# Mutating a minibinder against a bacterial thioredoxin-like protein

The target is a thioredoxin-like fold domain-containing protein from bacteria.

Target sequence: MKIELFYSPGCAKCVAATAALKAAALAAVSGVEWQEVNVLDSLDRAVELGVLTLPALAVDGELVFTALPSPTQLAVALRRRHAERGHGT

Starting binder sequence: SPEEKWRRAKREFRELQEEFEKLMRELEAAKTKREIKMVKKGLARVFFELLNLIDDNQEQPKEFLNDVSALNEEVRREMIELTRRLKA

This is the structural model for those sequences.
């Protein structure tokens, strides 16, 4: 499971929120890959995923949040998606 | 300094307006999906630069921030339209 947090350099609020969200993601699902994406350095990726607000959060290449969730909301969303992927049926 | 930051913010906004206008002219001349994708990428840079300008300049006059936001919304609308055209 790969999580991409999209941000811009001017967004101090993104930096302040990142640690709690990362901790929640790592606790919710084992083997989570966490990546912070500066949209100005990775324009192709931001365009590919259709990022139209910042900050934004994608899970496995799909935008899930166009406004940052609470750590609890993130954990719930990741557990649900992990269960859906982990069934293997 | 605050004065220098304000001058830079105004200059950056003007430059982004000019870049948007240039990209719209390039879009009018575009004939292939590759060319349209390149314009969309340029619009994405302008869009994110405008968002960054707003975030970094919250202390500036509201009228200025409203002008930056209005352009940002216009750029956003063009990006959505190009996404629709590229899916066709």

All structures and outcomes here are computed predictions, and none has been tested by experiment.

## 1. K37Y

Lys37, on the binder's second helix, makes no lasting contact with the target. What happens when K37Y puts an aromatic ring there?

Result: The mutant is a better predicted binder and becomes the current lead. Tyr37 rests against the target's Val47. Its broad ring probably covers this hydrophobic side chain as a flexible lysine does not.

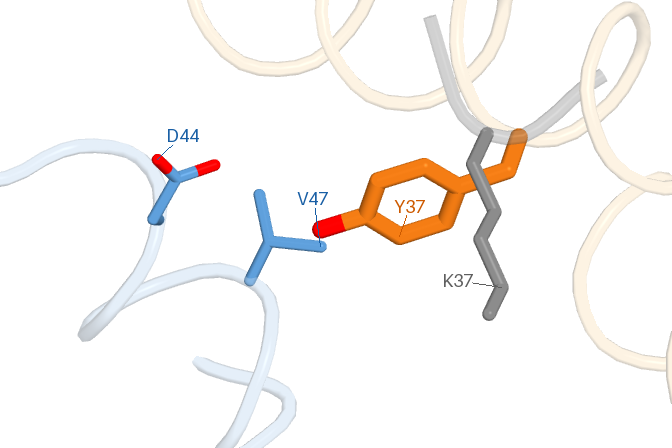
K37Y near target Asp44 and Val47, with the old side chain gray, the new one orange and target residues blue. Each close-up shows one of several predicted models, with close polar atoms joined by dashes; a bond that most other predictions lack is treated as absent in the text.

## 2. R45K

The binder's Arg45 hydrogen-bonds to the backbone of target Leu40 and lies against target Leu43. How does R45K, which keeps the positive charge, compare?

Result: Predicted binding is about the same, and the current lead keeps arginine. Lys45 still meets Leu43, but the backbone bond disappears, as does a hydrogen bond from binder Asn52 to target Ser8. Neither seems essential.

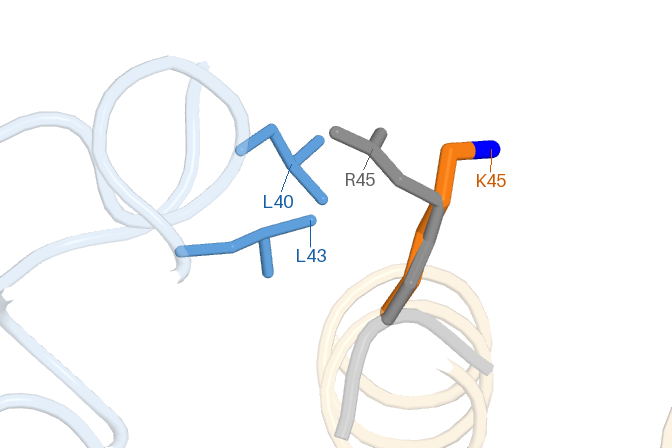
R45K beside target Leu40 and Leu43.

## 3. F48G

The binder's Phe48 sits among the target's Val39, Leu43, Ala46, Val51 and Leu54. What follows when F48G removes the side chain?

Result: A large predicted loss, so Phe48 stays. The model cannot place the mutant reliably on the target. Glycine presumably leaves this hydrophobic pocket empty and may also loosen the binder's helix.

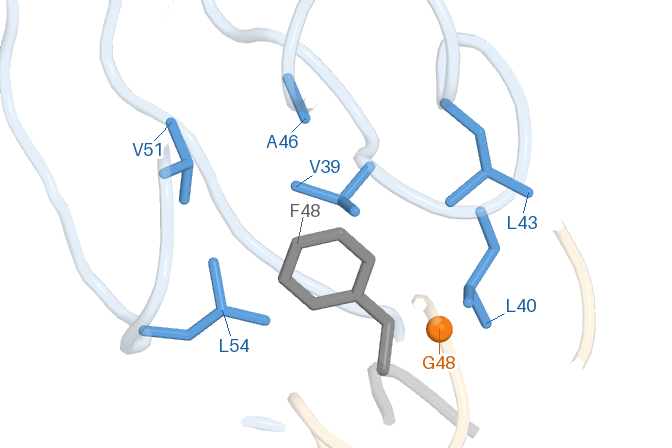
F48G among target Val39, Leu40, Leu43, Ala46, Val51 and Leu54.

## 4. F47N

Next door, the binder's Phe47 leans on Leu52 in a target loop. What does F47N, trading the ring for a small polar amide, do?

Result: By the model, this mutant is more likely to bind, and it becomes the current lead. Asn47 hydrogen-bonds to the backbone of Leu52. Elsewhere, binder Leu51 and Asp55 lose their packing against target Leu54 and Cys11, respectively, and binder Asn52 loses its bond to the backbone of target Gly10. Giving the loop backbone a polar partner may outweigh those losses.

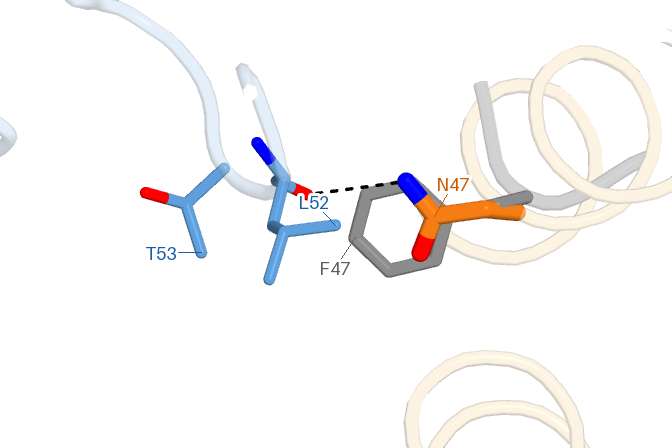
F47N beside target Leu52 and Thr53.

## 5. K41I+L51V

The binder's Lys41 lies against target Leu43 and Asp44, forming a salt bridge with the latter, while binder Leu51 only grazes target Leu52 and Thr53. How does K41I+L51V fare?

Result: It is a far poorer predicted binder, and neither mutation is kept. No dependable bound arrangement emerges. Losing the salt bridge is a plausible cause, but the two mutations cannot be separated here.

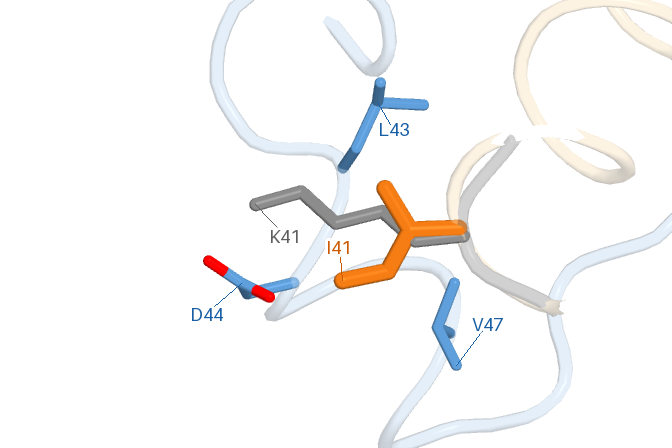
K41I, overlaid on the earlier design's pose, near target Leu43, Asp44 and Val47.

## 6. K40L

The binder's Lys40 touches the target's Val47. Does it matter if K40L replaces the charged side chain with a hydrophobic one?

Result: A predicted gain, and K40L joins the current lead. The new leucine touches the same Val47, so the contacts alone do not explain it. A wholly nonpolar side chain probably suits the valine better.

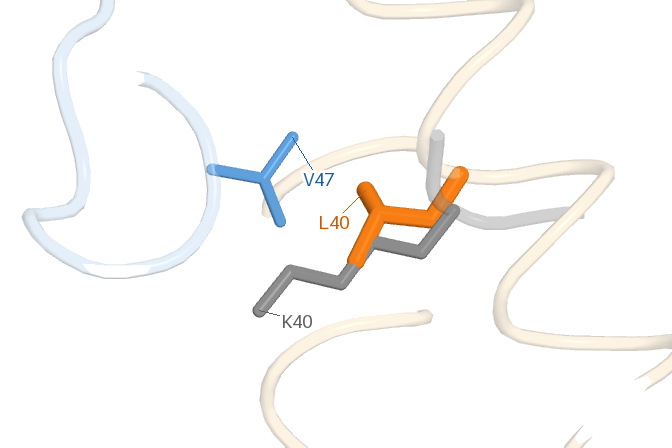
K40L next to target Val47.

## 7. R45I

Binder Arg45 still bonds to the backbone of target Leu40 and touches target Leu43. What if R45I makes it branched and uncharged?

Result: The model finds the mutant less likely to bind, so Arg45 remains. Ile45 keeps the Leu43 contact without the hydrogen bond, and binder Lys41 stops packing against target Asp44. Since lysine gives up the same bond at no evident cost, charge or shape is the likelier explanation.

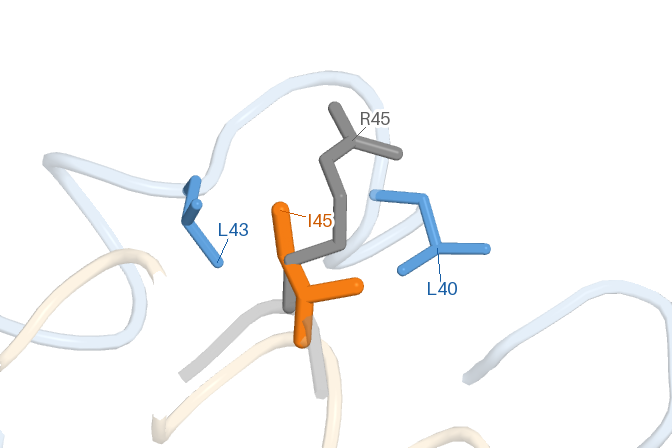
R45I beside target Leu40 and Leu43.

## 8. E49M

The binder's Glu49 rests on the target's Leu40. What comes of offering that leucine a nonpolar neighbor through E49M?

Result: The prediction is essentially unchanged, and Glu49 stays. Met49 only brushes the leucine, and binder Asn52 loses its packing against target Gly10. Added hydrophobicity seems to bring little without close contact.

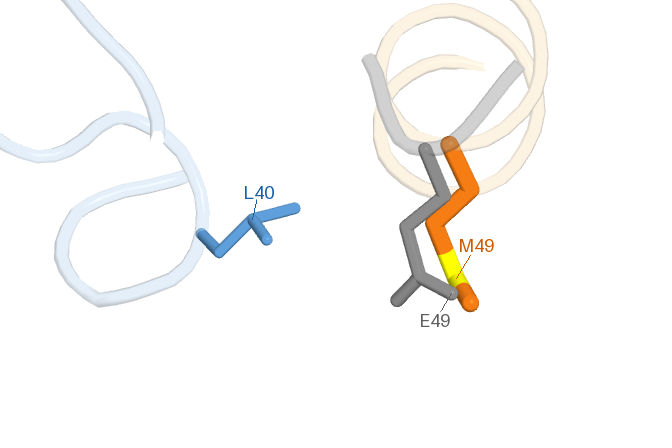
E49M next to target Leu40.

## 9. F48N

Binder Phe48 occupies the pocket formed by target Val39, Leu43, Ala46, Val51 and Leu54. How does the swap from phenylalanine to asparagine play out here, as F48N?

Result: The mutant is far less likely to bind, by the model, and is set aside. It has no reliable position on the target. A small polar amide is probably a poor match for these nonpolar side chains.

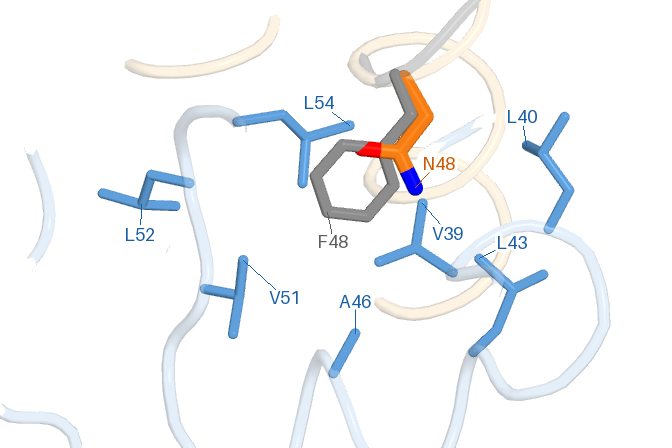
F48N, overlaid on the earlier design's pose, among target residues including Val39, Leu43, Ala46, Val51 and Leu54.

## 10. Y37W+L40K

In the current lead, Tyr37 hydrogen-bonds to target Asp44, and both it and binder Leu40 touch target Val47. What is the effect of Y37W+L40K, which enlarges the ring and restores the lysine?

Result: The predicted loss is large, and both mutations are dropped. Trp37 lies against Asp44 and Val47 without the hydrogen bond, while Lys40 still reaches Val47. Binder Asn52 trades packing against target Gly10 for a bond to its backbone. Undoing K40L probably contributes, but tryptophan's share is unknown.

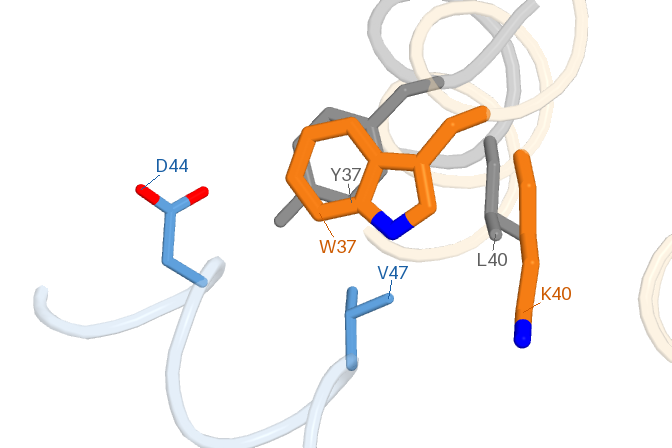
Y37W+L40K near target Asp44 and Val47.

## 11. K41Y

Binder Lys41 contacts target Leu43 and pairs its charge with target Asp44. What does an aromatic ring do in its place, with K41Y alone?

Result: This is a much poorer predicted binder, so Lys41 is retained. The model settles on no trustworthy complex. Both mutants lacking this lysine fare badly, which suggests that its salt bridge matters, although tyrosine's bulk could also interfere.

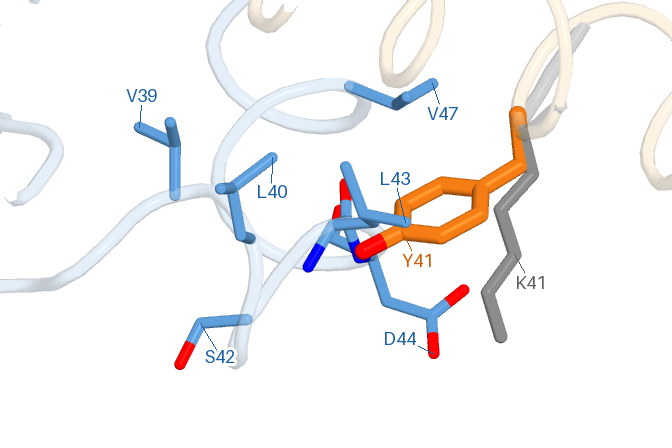
K41Y, overlaid on the earlier design's pose, near target residues including Leu43, Asp44 and Val47.

## 12. Y37M

Binder Tyr37 offers target Asp44 a hydrogen bond and target Val47 a ring. How does the flexible, nonpolar side chain of Y37M compare?

Result: A predicted loss, and the current lead stands. Met37 hardly reaches Val47 and makes no bond to Asp44, while binder Asn52 loses its packing against target Gly10. Nonpolar character alone appears insufficient.

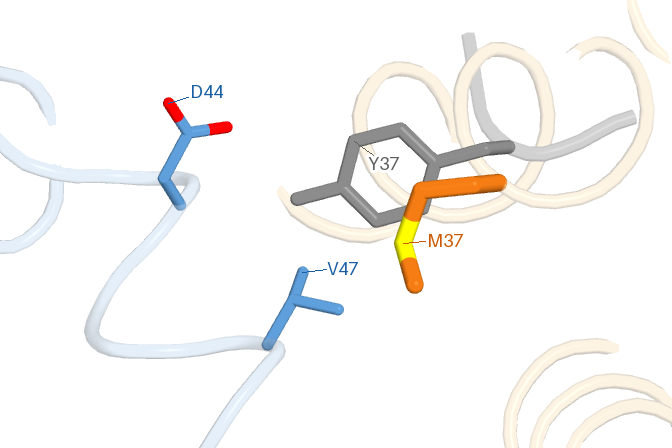
Y37M near target Asp44 and Val47.

## 13. Y37A

Alanine is small and favors helices. What happens when Y37A puts it in place of the binder tyrosine that meets target Asp44 and Val47?

Result: Binding is less likely, by the model, and the mutation is not kept. Ala37 has no persistent contact with the target, presumably because it is too short.

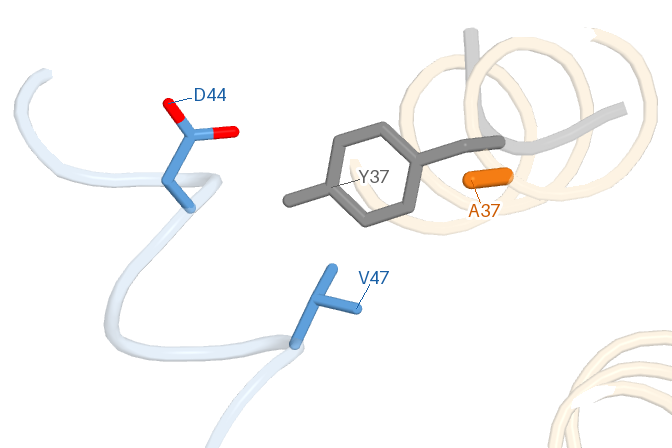
Y37A near target Asp44 and Val47.

## 14. Y37R

Of binder Tyr37's partners on the target, Asp44 is acidic and Val47 is nonpolar. What does a long, positive side chain do there in Y37R?

Result: The mutant is a poorer predicted binder, so Tyr37 stays. Arg37 forms no stable contact, despite the nearby negative charge. Tyrosine's advantage seems to lie in serving both partners at once.

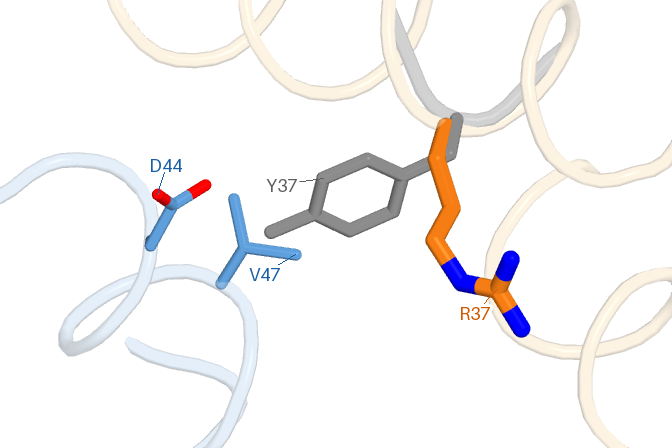
Y37R near target Asp44 and Val47.

## 15. F48M

Binder Phe48 is surrounded by target Val39, Leu43, Ala46, Val51 and Leu54. How does the pocket respond to F48M, which remains sizable and hydrophobic?

Result: The model predicts a large loss, and Phe48 is kept. Met48 touches the target's Val39, Val51, Leu52 and Leu54 but misses Leu43 and Ala46 on its helix. Spanning the pocket apparently takes the breadth of the ring.

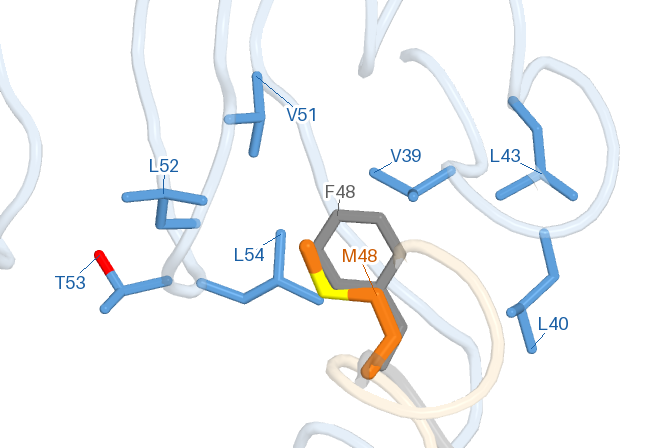
F48M among target Val39, Leu40, Leu43, Val51, Leu52, Thr53 and Leu54.

## 16. N47Y

The binder's Asn47 hydrogen-bonds to the backbone of target Leu52. What about N47Y, which offers both a ring and a polar group?

Result: This mutant is far less likely to bind, by the model, so Asn47 remains. Tyr47 bonds to the same backbone and also presses against Leu52, while binder Asn52 loses its packing against target Gly10. These contacts do not explain so large a drop. With phenylalanine also trailing asparagine, the site may disfavor bulk.

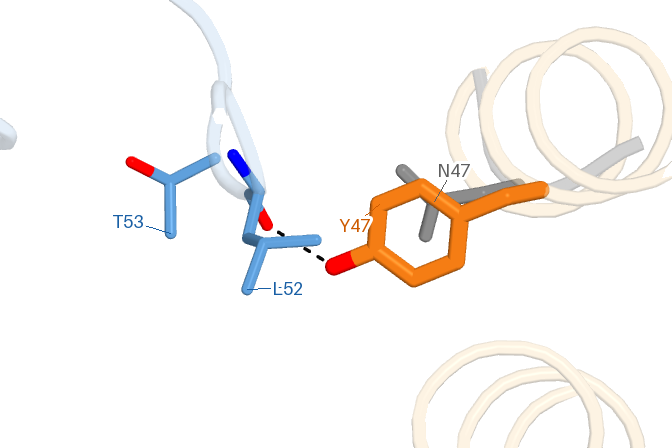
N47Y beside target Leu52 and Thr53.

## 17. D56Q+R76A

Binder Asp56 has no regular partner on the target, while Arg76, on the binder's third helix, touches target Leu52. What follows when D56Q+R76A removes both charges?

Result: The pair gives a predicted gain, and both enter the current lead. Gln56 lies against target Gly10 and hydrogen-bonds to its backbone, whereas Ala76 makes no lasting contact. Glutamine's longer reach may help, as may removing the arginine, but neither mutation is tested alone.

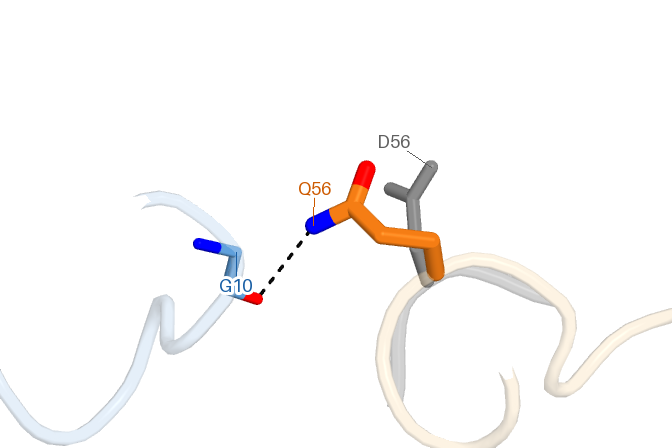
D56Q next to target Gly10.

## 18. N52I

Binder Asn52 now only skims the target loop of Ser8, Pro9, Gly10 and Cys11. What does N52I, with its branched nonpolar side chain, do here?

Result: The mutant is a better predicted binder and becomes the current lead. Ile52 settles against Ser8 and Gly10. Binder Asp55 gains a hydrogen bond to the backbone of target Ala12, while binder Gln56 stops packing against Gly10. Isoleucine probably fits the loop's surface more snugly.

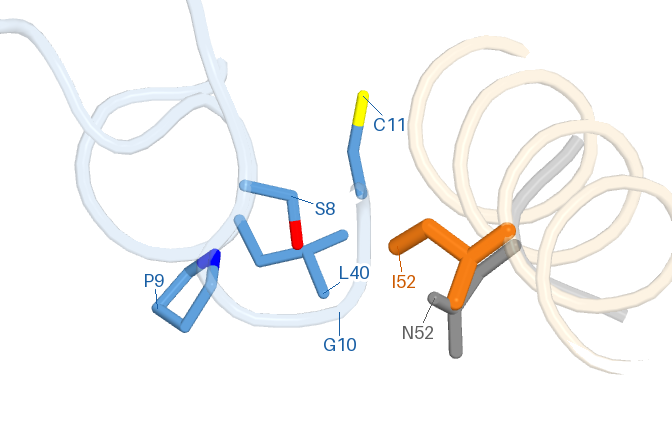
N52I near target Ser8, Pro9, Gly10, Cys11 and Leu40.

## The final design and what the target wants

The best design overall is mutant 18, which carries K37Y+K40L+F47N+N52I+D56Q+R76A. It is a far better predicted binder than the start, and the model is confident in its interface.

Final sequence: SPEEKWRRAKREFRELQEEFEKLMRELEAAKTKREIYMVLKGLARVNFELLILIDQNQEQPKEFLNDVSALNEEVAREMIELTRRLKA

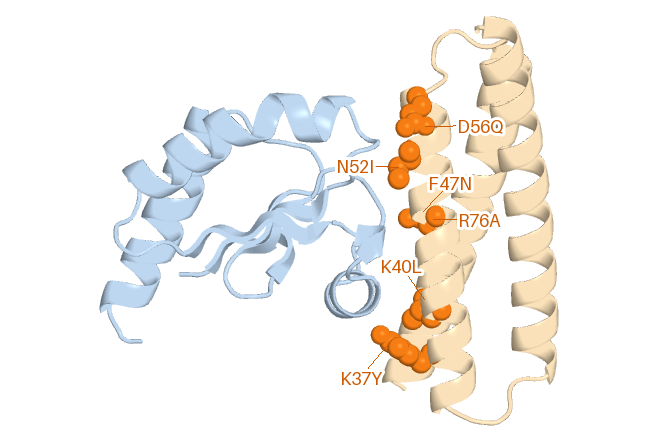
The final complex, with the target pale blue, the binder pale orange and side chains that differ from the start as orange spheres.

The predictions favor an interface carried by the binder's second helix, with Phe48 filling the pocket of target Val39, Leu43, Ala46, Val51 and Leu54. Along the target's helix, they favor binder Lys41 for its salt bridge to Asp44, a leucine at binder position 40 against Val47, and binder Tyr37 reaching both of those target residues. A long, positive side chain suits binder position 45, while position 49 accepts glutamate or methionine.

Facing the target's loops, the model prefers a small hydrogen-bonding asparagine at binder position 47 and a nonpolar isoleucine at 52. Binder Leu51 touches target Thr53, binder Asp55 bonds to target Ala12, and binder Met79 and Ile80 cover target Leu52, though no mutant isolates their roles.

The predictions argue against shrinking Phe48 or making it polar or flexible, putting an aromatic ring at binder position 47, giving up the positive side chains at 41 and 45, or replacing Tyr37 with a residue that cannot both pack and hydrogen-bond there.